The starting design was a helical minibinder of 93 residues, modelled against shikimate kinase from Hyphomicrobiales. All structures described here were predicted, and every binding outcome was computed from them rather than measured.

Target sequence: MQNTIIYLIGHYGVGKLTIGKAIVEATTARLFDNHLANNVIFSLIREDGRTKIPERAWDLIMTIRRQALIAIAEIAPRDASFVLTNALMEDDPLDRQCYDEVVATARRRDGIFVPVLLSASDEAHARRIPSLERGERLKMTDAEGAAIVRRTKRLLVVDHSHRLDIDTTTLPAAEAARRIIDHADAIALSRRT

Starting binder sequence: MRRSRYRRYSSALFLALLARMFELWARESGIDDEKDMMALLYAVASQVAAGLKDPGYEYFARIFDEAVAYLREQGYDVSGVEFEDLLDFVLDS

Folding the sequences together gives this model.
């Protein structure tokens, strides 16, 4: 696997980072977990766990991510591969912009881009347990809880020819990584035509 | 590096705990975006993993305890689960 950017996209808890680590263990790829950029800012501004993160903090995080993408596009070895992670939501314009910037980064390198959408029934089960198994209780116990569930955002809609969807519910991280690597290698072979 | 003992538990347990914690957190904070809660919780987890204190630790530990109590009432097996197990799960997310 050479000159490839793999973008692991999924809600929290689907195993993005665990799978990302498995990919870099099996390859020479380099990991850039989304939380690295977040923690540059959050380590400095965090308060008490319940204070809203101001929009300015998210803007600064976006700037840090862009600098990392510039380093990937302009400085990193031309044959290097990367694994990036993020929870990208369809209804957030900044998340669409984040996605587009990663796609553009791969293009600037004349490289392969592989968007991977990760889902887990444990994640879907957890979101549904408050609303489905407890549907009567959610309706009965908290109108605000029901509103929170209705406001749960859906993942970014990815329309890319290299898109790979993986259900991680019962799939070990090493096997998920194997499927992603094999998919990227198949794309690389098809480009030689 | 420590082995993550959270892997002895089903991921469904931690996802259910996070969903309940989000319900409590959203009501108490007035914030309705899970991404914000997860970002703050990840910051706590990162500091704890570094052996440091975080100003959000006590708050999230409390709502974790409340979520555990709630899930126990719902019939989940929460035996032996600790807040640090949740933090390790979050770090791997």
């Amino acid at each position: 696997m050479q000159n490839t950017i793999i973008y692991l996209i999924g809600h929290y808890g689907v195993g993005k980072l665990t799978i990302g680590k498995a990919i870099v263990e099996a390859t020479t790829a380099r990991l850039f977990d989304n939380h690295l950029a977040n923690n540059v800012i959050f380590s400095l501004i965090r308060e008490d766990g319940r204070t809203k993160i101001p929009e300015r903090a998210w803007d600064l995080i976006m700037t840090i991510r862009r600098q990392a993408l510039i380093a990937i596009a302009e400085i990193a070895p031309r044959d290097a591969s990367f694994v990036l992670t993020n929870a990208l939501m369809e209804d957030d314009p900044l998340d669409r912009q984040c996605y587009d910037e990663v796609v553009a980064t791969a293009r600037r390198r004349d490289g392969i881009f592989v968007p991977v959408l990760l889902s887990a029934s444990d994640e879907a089960h957890a979101r549904r347990i408050p609303s489905l198994e407890r549907g009567e209780r959610l309706k009965m116990t908290d109108a605000e809880g029901a509103a929170i569930v209705r406001r749960t955002k859906r993942l970014l809609v990815v329309d890319h020819s290299h898109r790979l969807d993986i259900d991680t519910t019962t799939l070990p991280a090493a096997e998920a990584a194997r499927r992603i690597i094999d998919h990227a290698d198949a794309i690389a072979l098809s480009r030689r035509t | 590096m420590r082995r993550s003992r959270y892997r002895r538990y089903s991921s469904a347990l931690f996802l259910a705990l996070l969903a309940r914690m989000f319900e409590l957190w959203a009501r108490e904070s007035g914030i309705d975006d899970e991404k914000d809660m997860m970002a703050l919780l990840y910051a706590v987890a990162s500091q704890v993993a570094a052996g440091l204190k975080d100003p959000g630790y006590e708050y999230f530990a409390r709502i974790f305890d409340e979520a555990v109590a709630y899930l126990r009432e719902q019939g989940y097996d929460v035996s032996g689960v600790e807040f640090e197990d949740l933090l390790d799960f979050v770090l791997d997310s």

Binder helix 3 ran along the target's His35, Asn39 and Phe42, and formed salt bridges to its Lys52 and Asp95. Helices 2 and 4 met the target segment from Arg46 to Arg50, while the binder's Leu15, Leu18, Glu34 and Met38 gathered around target Tyr12. Each variant was built on the best design so far, termed the reference, and replaced it only by ranking higher.

## Variant 1: S93I

S93I, at the binder's C-terminus, left predicted binding unchanged. Isoleucine still lay against target Tyr12 but lost the serine's hydrogen bonds to Gly13 and Lys16. New hydrogen bonds elsewhere, to target Ala87 and Lys21, may have compensated.

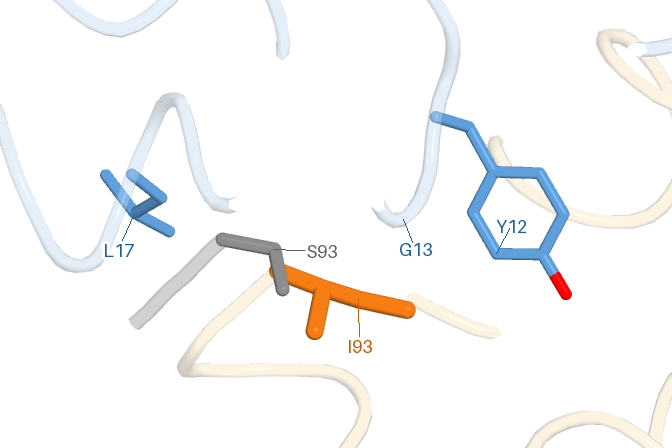
S93I near target Tyr12, Gly13 and Leu17, with the old side chain in gray, the new one in orange and target residues in blue. These views use one predicted model apiece and draw its polar contacts as dashes; the text counts only contacts that most of the models share.

## Variant 2: A16L

With A16L in helix 2, the design ranked about level with the reference. Leucine reached target Ile129, whereas alanine had no lasting partner, but this added hydrophobic contact apparently counted for little.

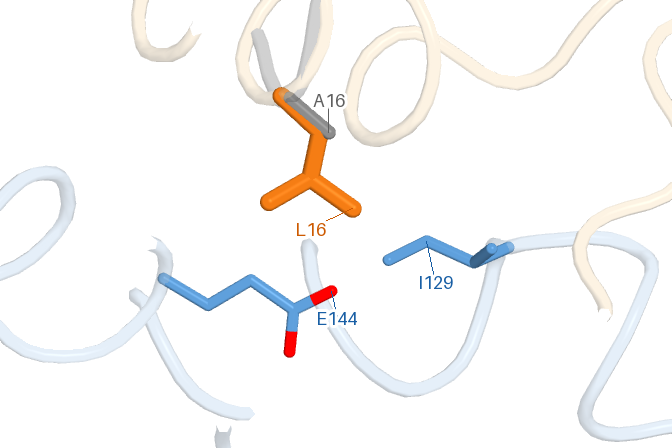
A16L near target Ile129 and Glu144, with the old binder laid onto the new pose.

## Variant 3: P55Q

P55Q, at the start of helix 4, was predicted to impair binding severely. Proline had rested against target Arg46 and Glu47; with glutamine, the binder could not be placed reliably. The rigid ring may have both supplied a compact contact surface and shaped the entry into the helix.

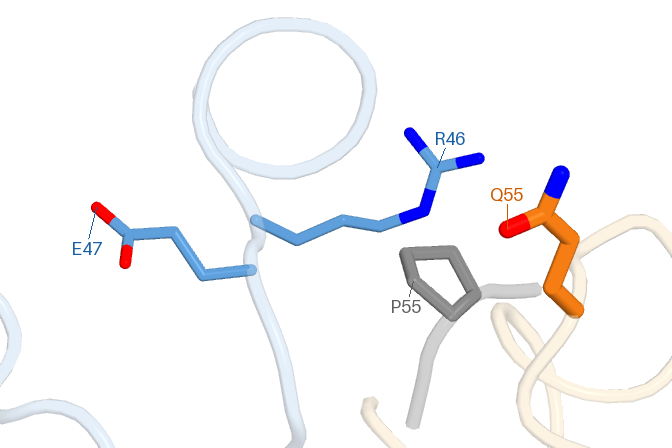
P55Q laid onto the earlier design's pose, beside target Arg46 and Glu47.

## Variant 4: S46N, P55K and S93Q

The combination of S46N in helix 3, P55K in helix 4 and the terminal S93Q ranked far lower. The original residues had bonded to target Asn39, lain against Arg46 and Glu47, and engaged the Tyr12 loop, respectively. No dependable complex emerged, and this variant alone could not show which mutation was responsible.

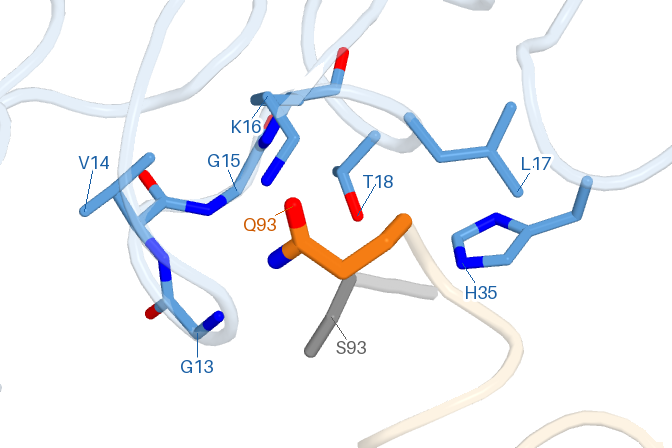
S93Q laid onto the earlier design's pose, beside target Gly13 to Thr18 and His35.

## Variant 5: D92E

Predicted binding was unaffected by D92E in helix 5. Aspartate had only grazed target Gly15, Leu17 and Thr18. Glutamate formed a hydrogen bond to Thr18, but through its backbone, which suggested little role for the longer side chain.

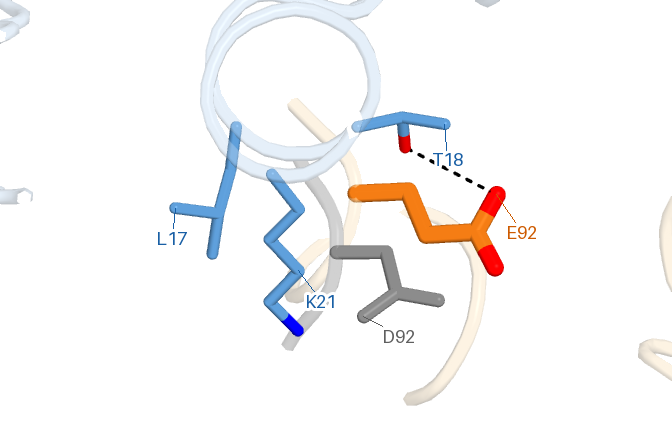
D92E beside target Leu17, Thr18 and Lys21.

## Variant 6: P55K

P55K alone made the design much less likely to bind, by the model. Replacing the proline that had met target Arg46 and Glu47 again left no reliable placement. This mutation was enough to account for variant 4, and the similar results with lysine and neutral glutamine implicated the loss of proline more than the added charge.

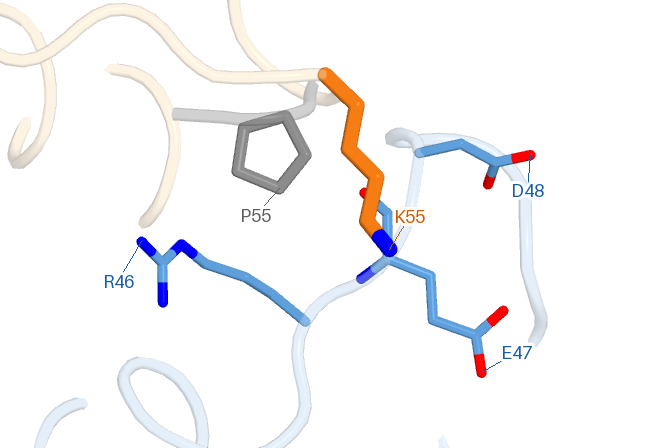
P55K laid onto the earlier design's pose, beside target Arg46, Glu47 and Asp48.

## Variant 7: Y76A

Y76A, in the loop after helix 4, made no appreciable difference to predicted binding. The ring's contact with target Ile129 dwindled to a light touch, and binder Glu34 lost its hydrogen bond to target Tyr12. Neither interaction appeared essential.

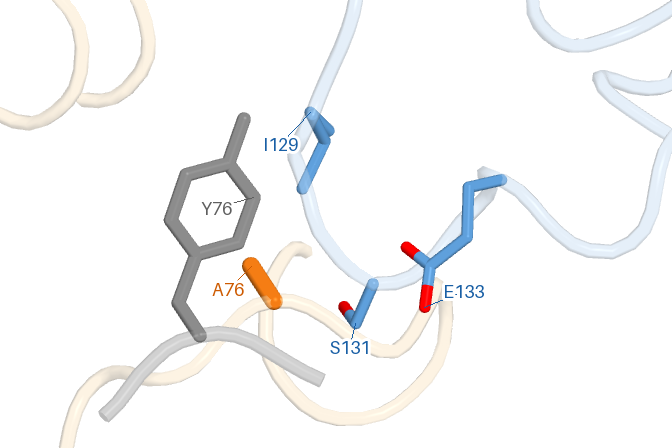
Y76A beside target Ile129, Ser131 and Glu133.

## Variant 8: S11K, Y70W and D92N

Together, S11K, Y70W and D92N, in helices 2, 4 and 5, ranked about the same as the reference. The binder shifted, its Trp70 reaching target Ile129 and its Asn92 hydrogen-bonding to target Thr18 and Lys21, while its Lys11 stayed marginal. The contacts did not explain why these gains had no net effect.

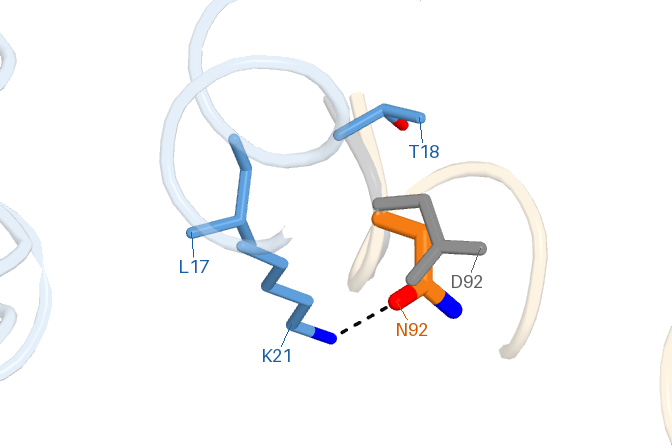
D92N beside target Leu17, Thr18 and Lys21.

## Variant 9: D36E

D36E, in helix 3, was predicted to improve binding and was carried forward. Glutamate kept the aspartate's salt bridge to target Lys52, added a hydrogen bond to the backbone of Ile53, and settled against Ile53 and Trp58 as the pose adjusted. The extra methylene probably let the same charge reach further while offering more nonpolar surface.

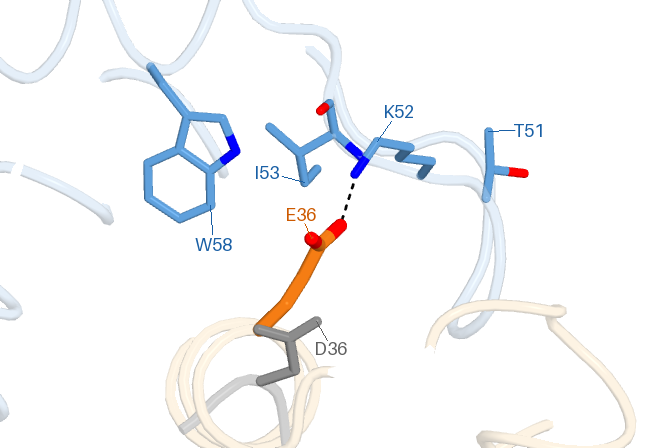
D36E among target Thr51, Lys52, Ile53 and Trp58.

## Variant 10: Y59V

On the new reference, Y59V in helix 4 left predicted binding essentially as it was. The smaller valine retained contact with target Arg50 but no longer reached Gly49. In the shifted pose, binder Glu28 formed a salt bridge with target Arg50, possibly offsetting that loss, although binder Arg62 also brought a like charge close.

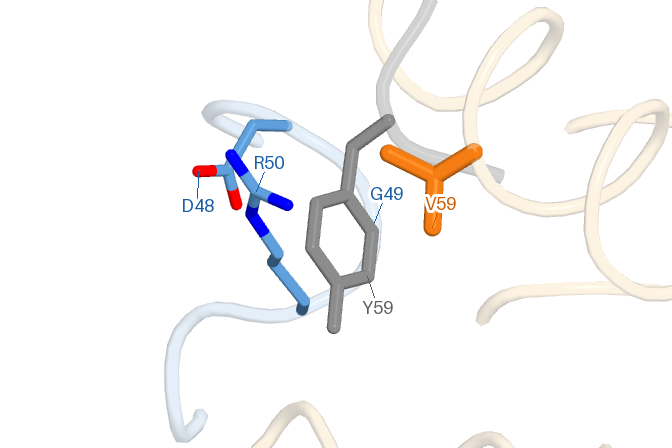
Y59V beside target Asp48, Gly49 and Arg50.

## Variant 11: A43Y

The helix 3 mutation A43Y ranked higher and joined D36E in the reference. Alanine had touched only target Phe42, whereas tyrosine spread across Asn39, Phe42, Ser43 and Arg46. Covering this face of the target helix with a broad ring seemed to outweigh the losses as the binder moved, including the hydrogen bond from its Ser46 to target Asn39.

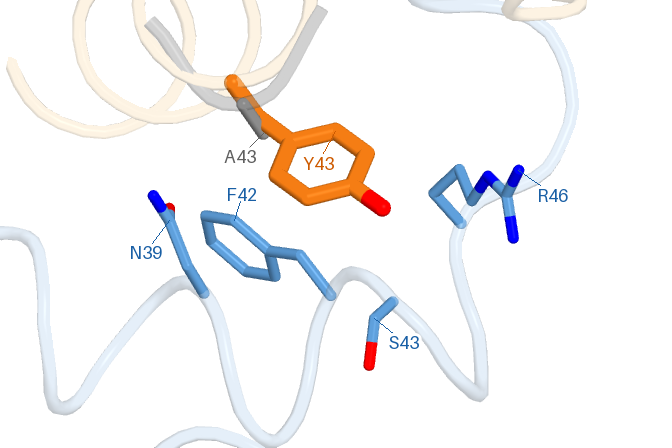
A43Y beside target Asn39, Phe42, Ser43 and Arg46.

## Variant 12: A16R, D54S and R62K

Predicted binding held steady with A16R in helix 2, D54S in the loop before helix 4, and R62K within that helix. Binder Arg16 gained contact with target Ala126, Ser54 gave up the aspartate's salt bridge to target Arg46, and position 62 remained without a partner. New hydrogen bonds to target Asn39 and Glu47 in the altered pose may have balanced the missing bridge.

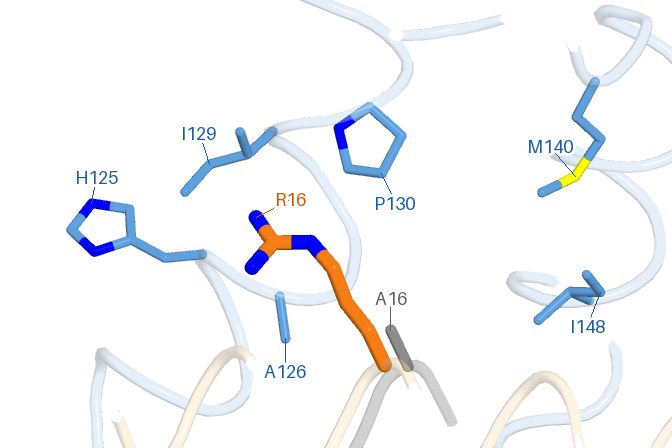
A16R near target His125, Ala126, Ile129, Pro130, Met140 and Ile148.

## Variant 13: E36Q

Predicted binding was reduced by E36Q in helix 3. Glutamine stayed against target Trp58 but lost the salt bridge to Lys52 and both the hydrogen bond and the packing with Ile53. Since glutamine has glutamate's length and aspartate its charge, and both ranked below it, the site appeared to favor the two properties together. Glu36 was retained.

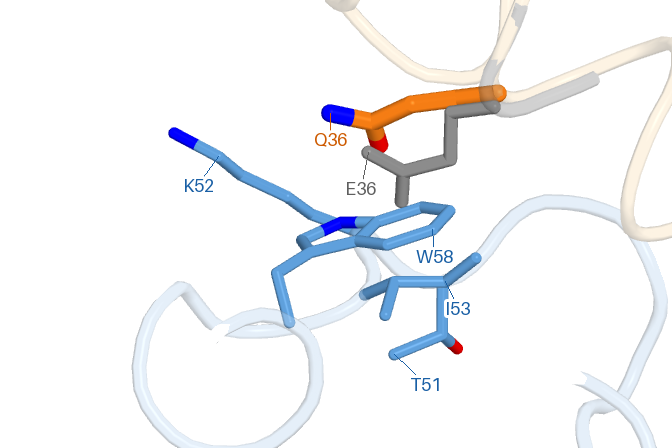
E36Q among target Thr51, Lys52, Ile53 and Trp58.

## Variant 14: S11R, L40K and L91E

A variant carrying S11R, L40K and L91E, in helices 2, 3 and 5, was more likely to bind, by the model, and became the reference. Binder Leu40 had lain against target Phe42 and Ile53. Lysine kept the Ile53 contact, reached Gly49, and formed a salt bridge to Glu47 and a hydrogen bond to the Thr51 backbone. Its long aliphatic stem and charged tip plausibly suited this partly acidic loop.

Binder Arg11 also gained a hydrogen bond to the backbone of target Gly13, while Glu91 merely brushed target Leu17, as leucine had. With three simultaneous mutations and a shift in pose, none could be credited individually.

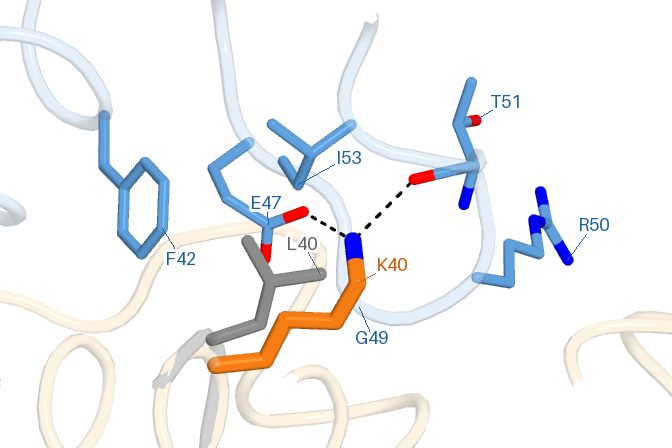
L40K among target Phe42, Glu47, Gly49, Arg50, Thr51 and Ile53.

## Variant 15: Y43W

Y43W, in helix 3, ranked alongside the reference. Tryptophan covered the same target residues as tyrosine, namely Asn39, Phe42, Ser43 and Glu47, although binder Ser46 lost its hydrogen bond to Asn39. Either aromatic ring seemed adequate, and tyrosine stayed.

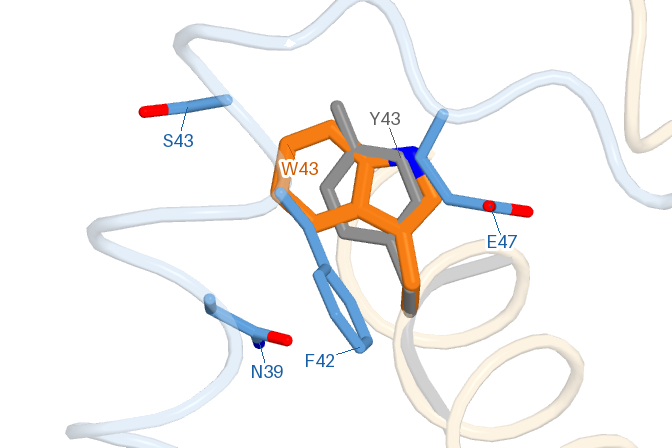
Y43W beside target Asn39, Phe42, Ser43 and Glu47.

## Variant 16: F22H, D54S and E91L

F22H in helix 2, the loop mutation D54S and the helix 5 reversion E91L were jointly neutral for predicted binding. Histidine lost the phenylalanine's contact with target Arg151, while binder positions 54 and 91 hardly engaged the target before or after. This suggested, without isolating it, that L91E had contributed little to variant 14.

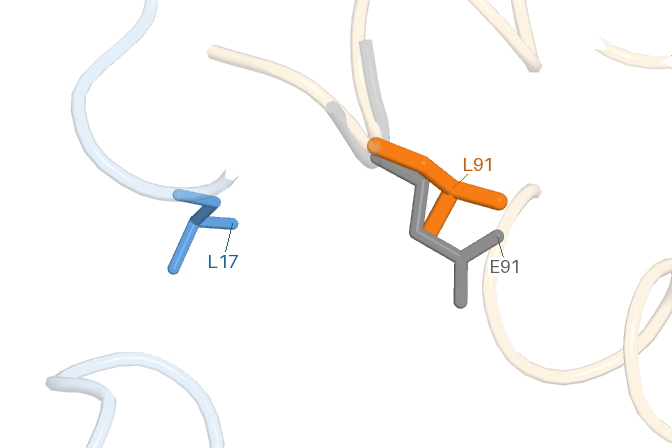
E91L beside target Leu17.

## Variant 17: S29V

After S29V in helix 2, predicted binding was unchanged. Valine leaned on target Arg50 as serine had, so the hydroxyl appeared unnecessary. Binder Phe22 lost contact with target Arg151 at no evident cost.

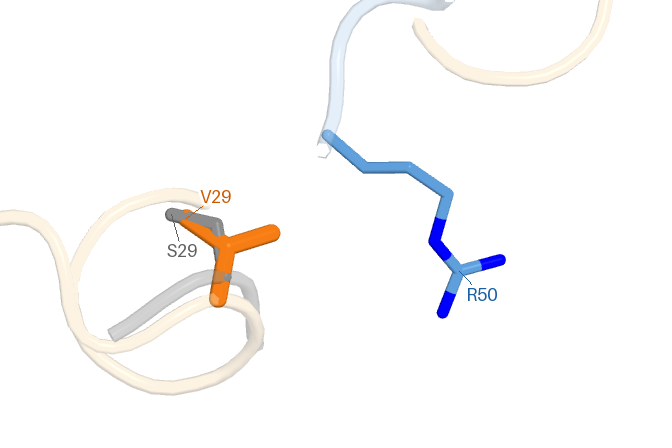
S29V beside target Arg50.

## The final design and the target's preferences

Variant 14 was the best design overall, carrying S11R, D36E, L40K, A43Y and L91E. It ranked far above the starting design, and its interface was predicted with confidence.

Final binder sequence: MRRSRYRRYSRALFLALLARMFELWARESGIDDEKEMMAKLYYVASQVAAGLKDPGYEYFARIFDEAVAYLREQGYDVSGVEFEDLLDFVEDS

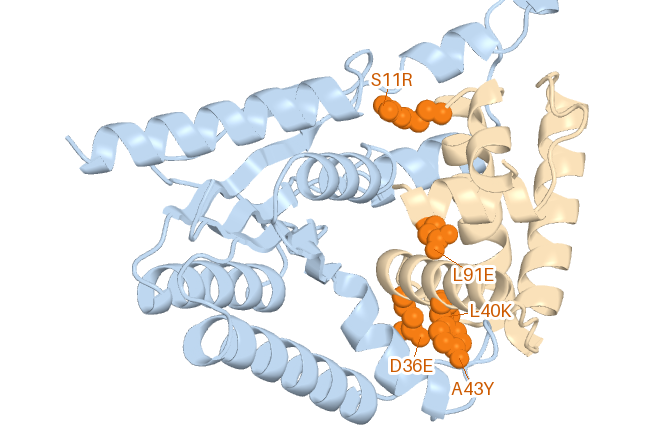
The final complex, with the target in pale blue, the binder in pale orange and the side chains that differ from the start as orange spheres.

The predictions favored an interface centered on binder helix 3. Position 36 was best served by glutamate, reaching target Ile53 and Trp58, although its salt bridge to Lys52 was absent from the final pose. Position 43 called for a large aromatic, tyrosine or tryptophan, over target Asn39, Phe42 and Ser43. Lysine at 40, facing target Glu47, and arginine at 11, facing target Gly13, were favored as part of a group. Binder Leu15, Leu18, Glu34 and Met38 still surrounded target Tyr12 but were never varied.

Binder positions 16, 29, 59, 76, 92 and 93 tolerated their single substitutions, and extra hydrophobic contact with target Ile129 brought no predicted gain. The changes to avoid, by the model, were shortening or neutralizing binder Glu36 and, above all, exchanging Pro55 for a long polar side chain. That proline had no steady target contact in the final complex, so its value may have lain in shaping the binder's backbone.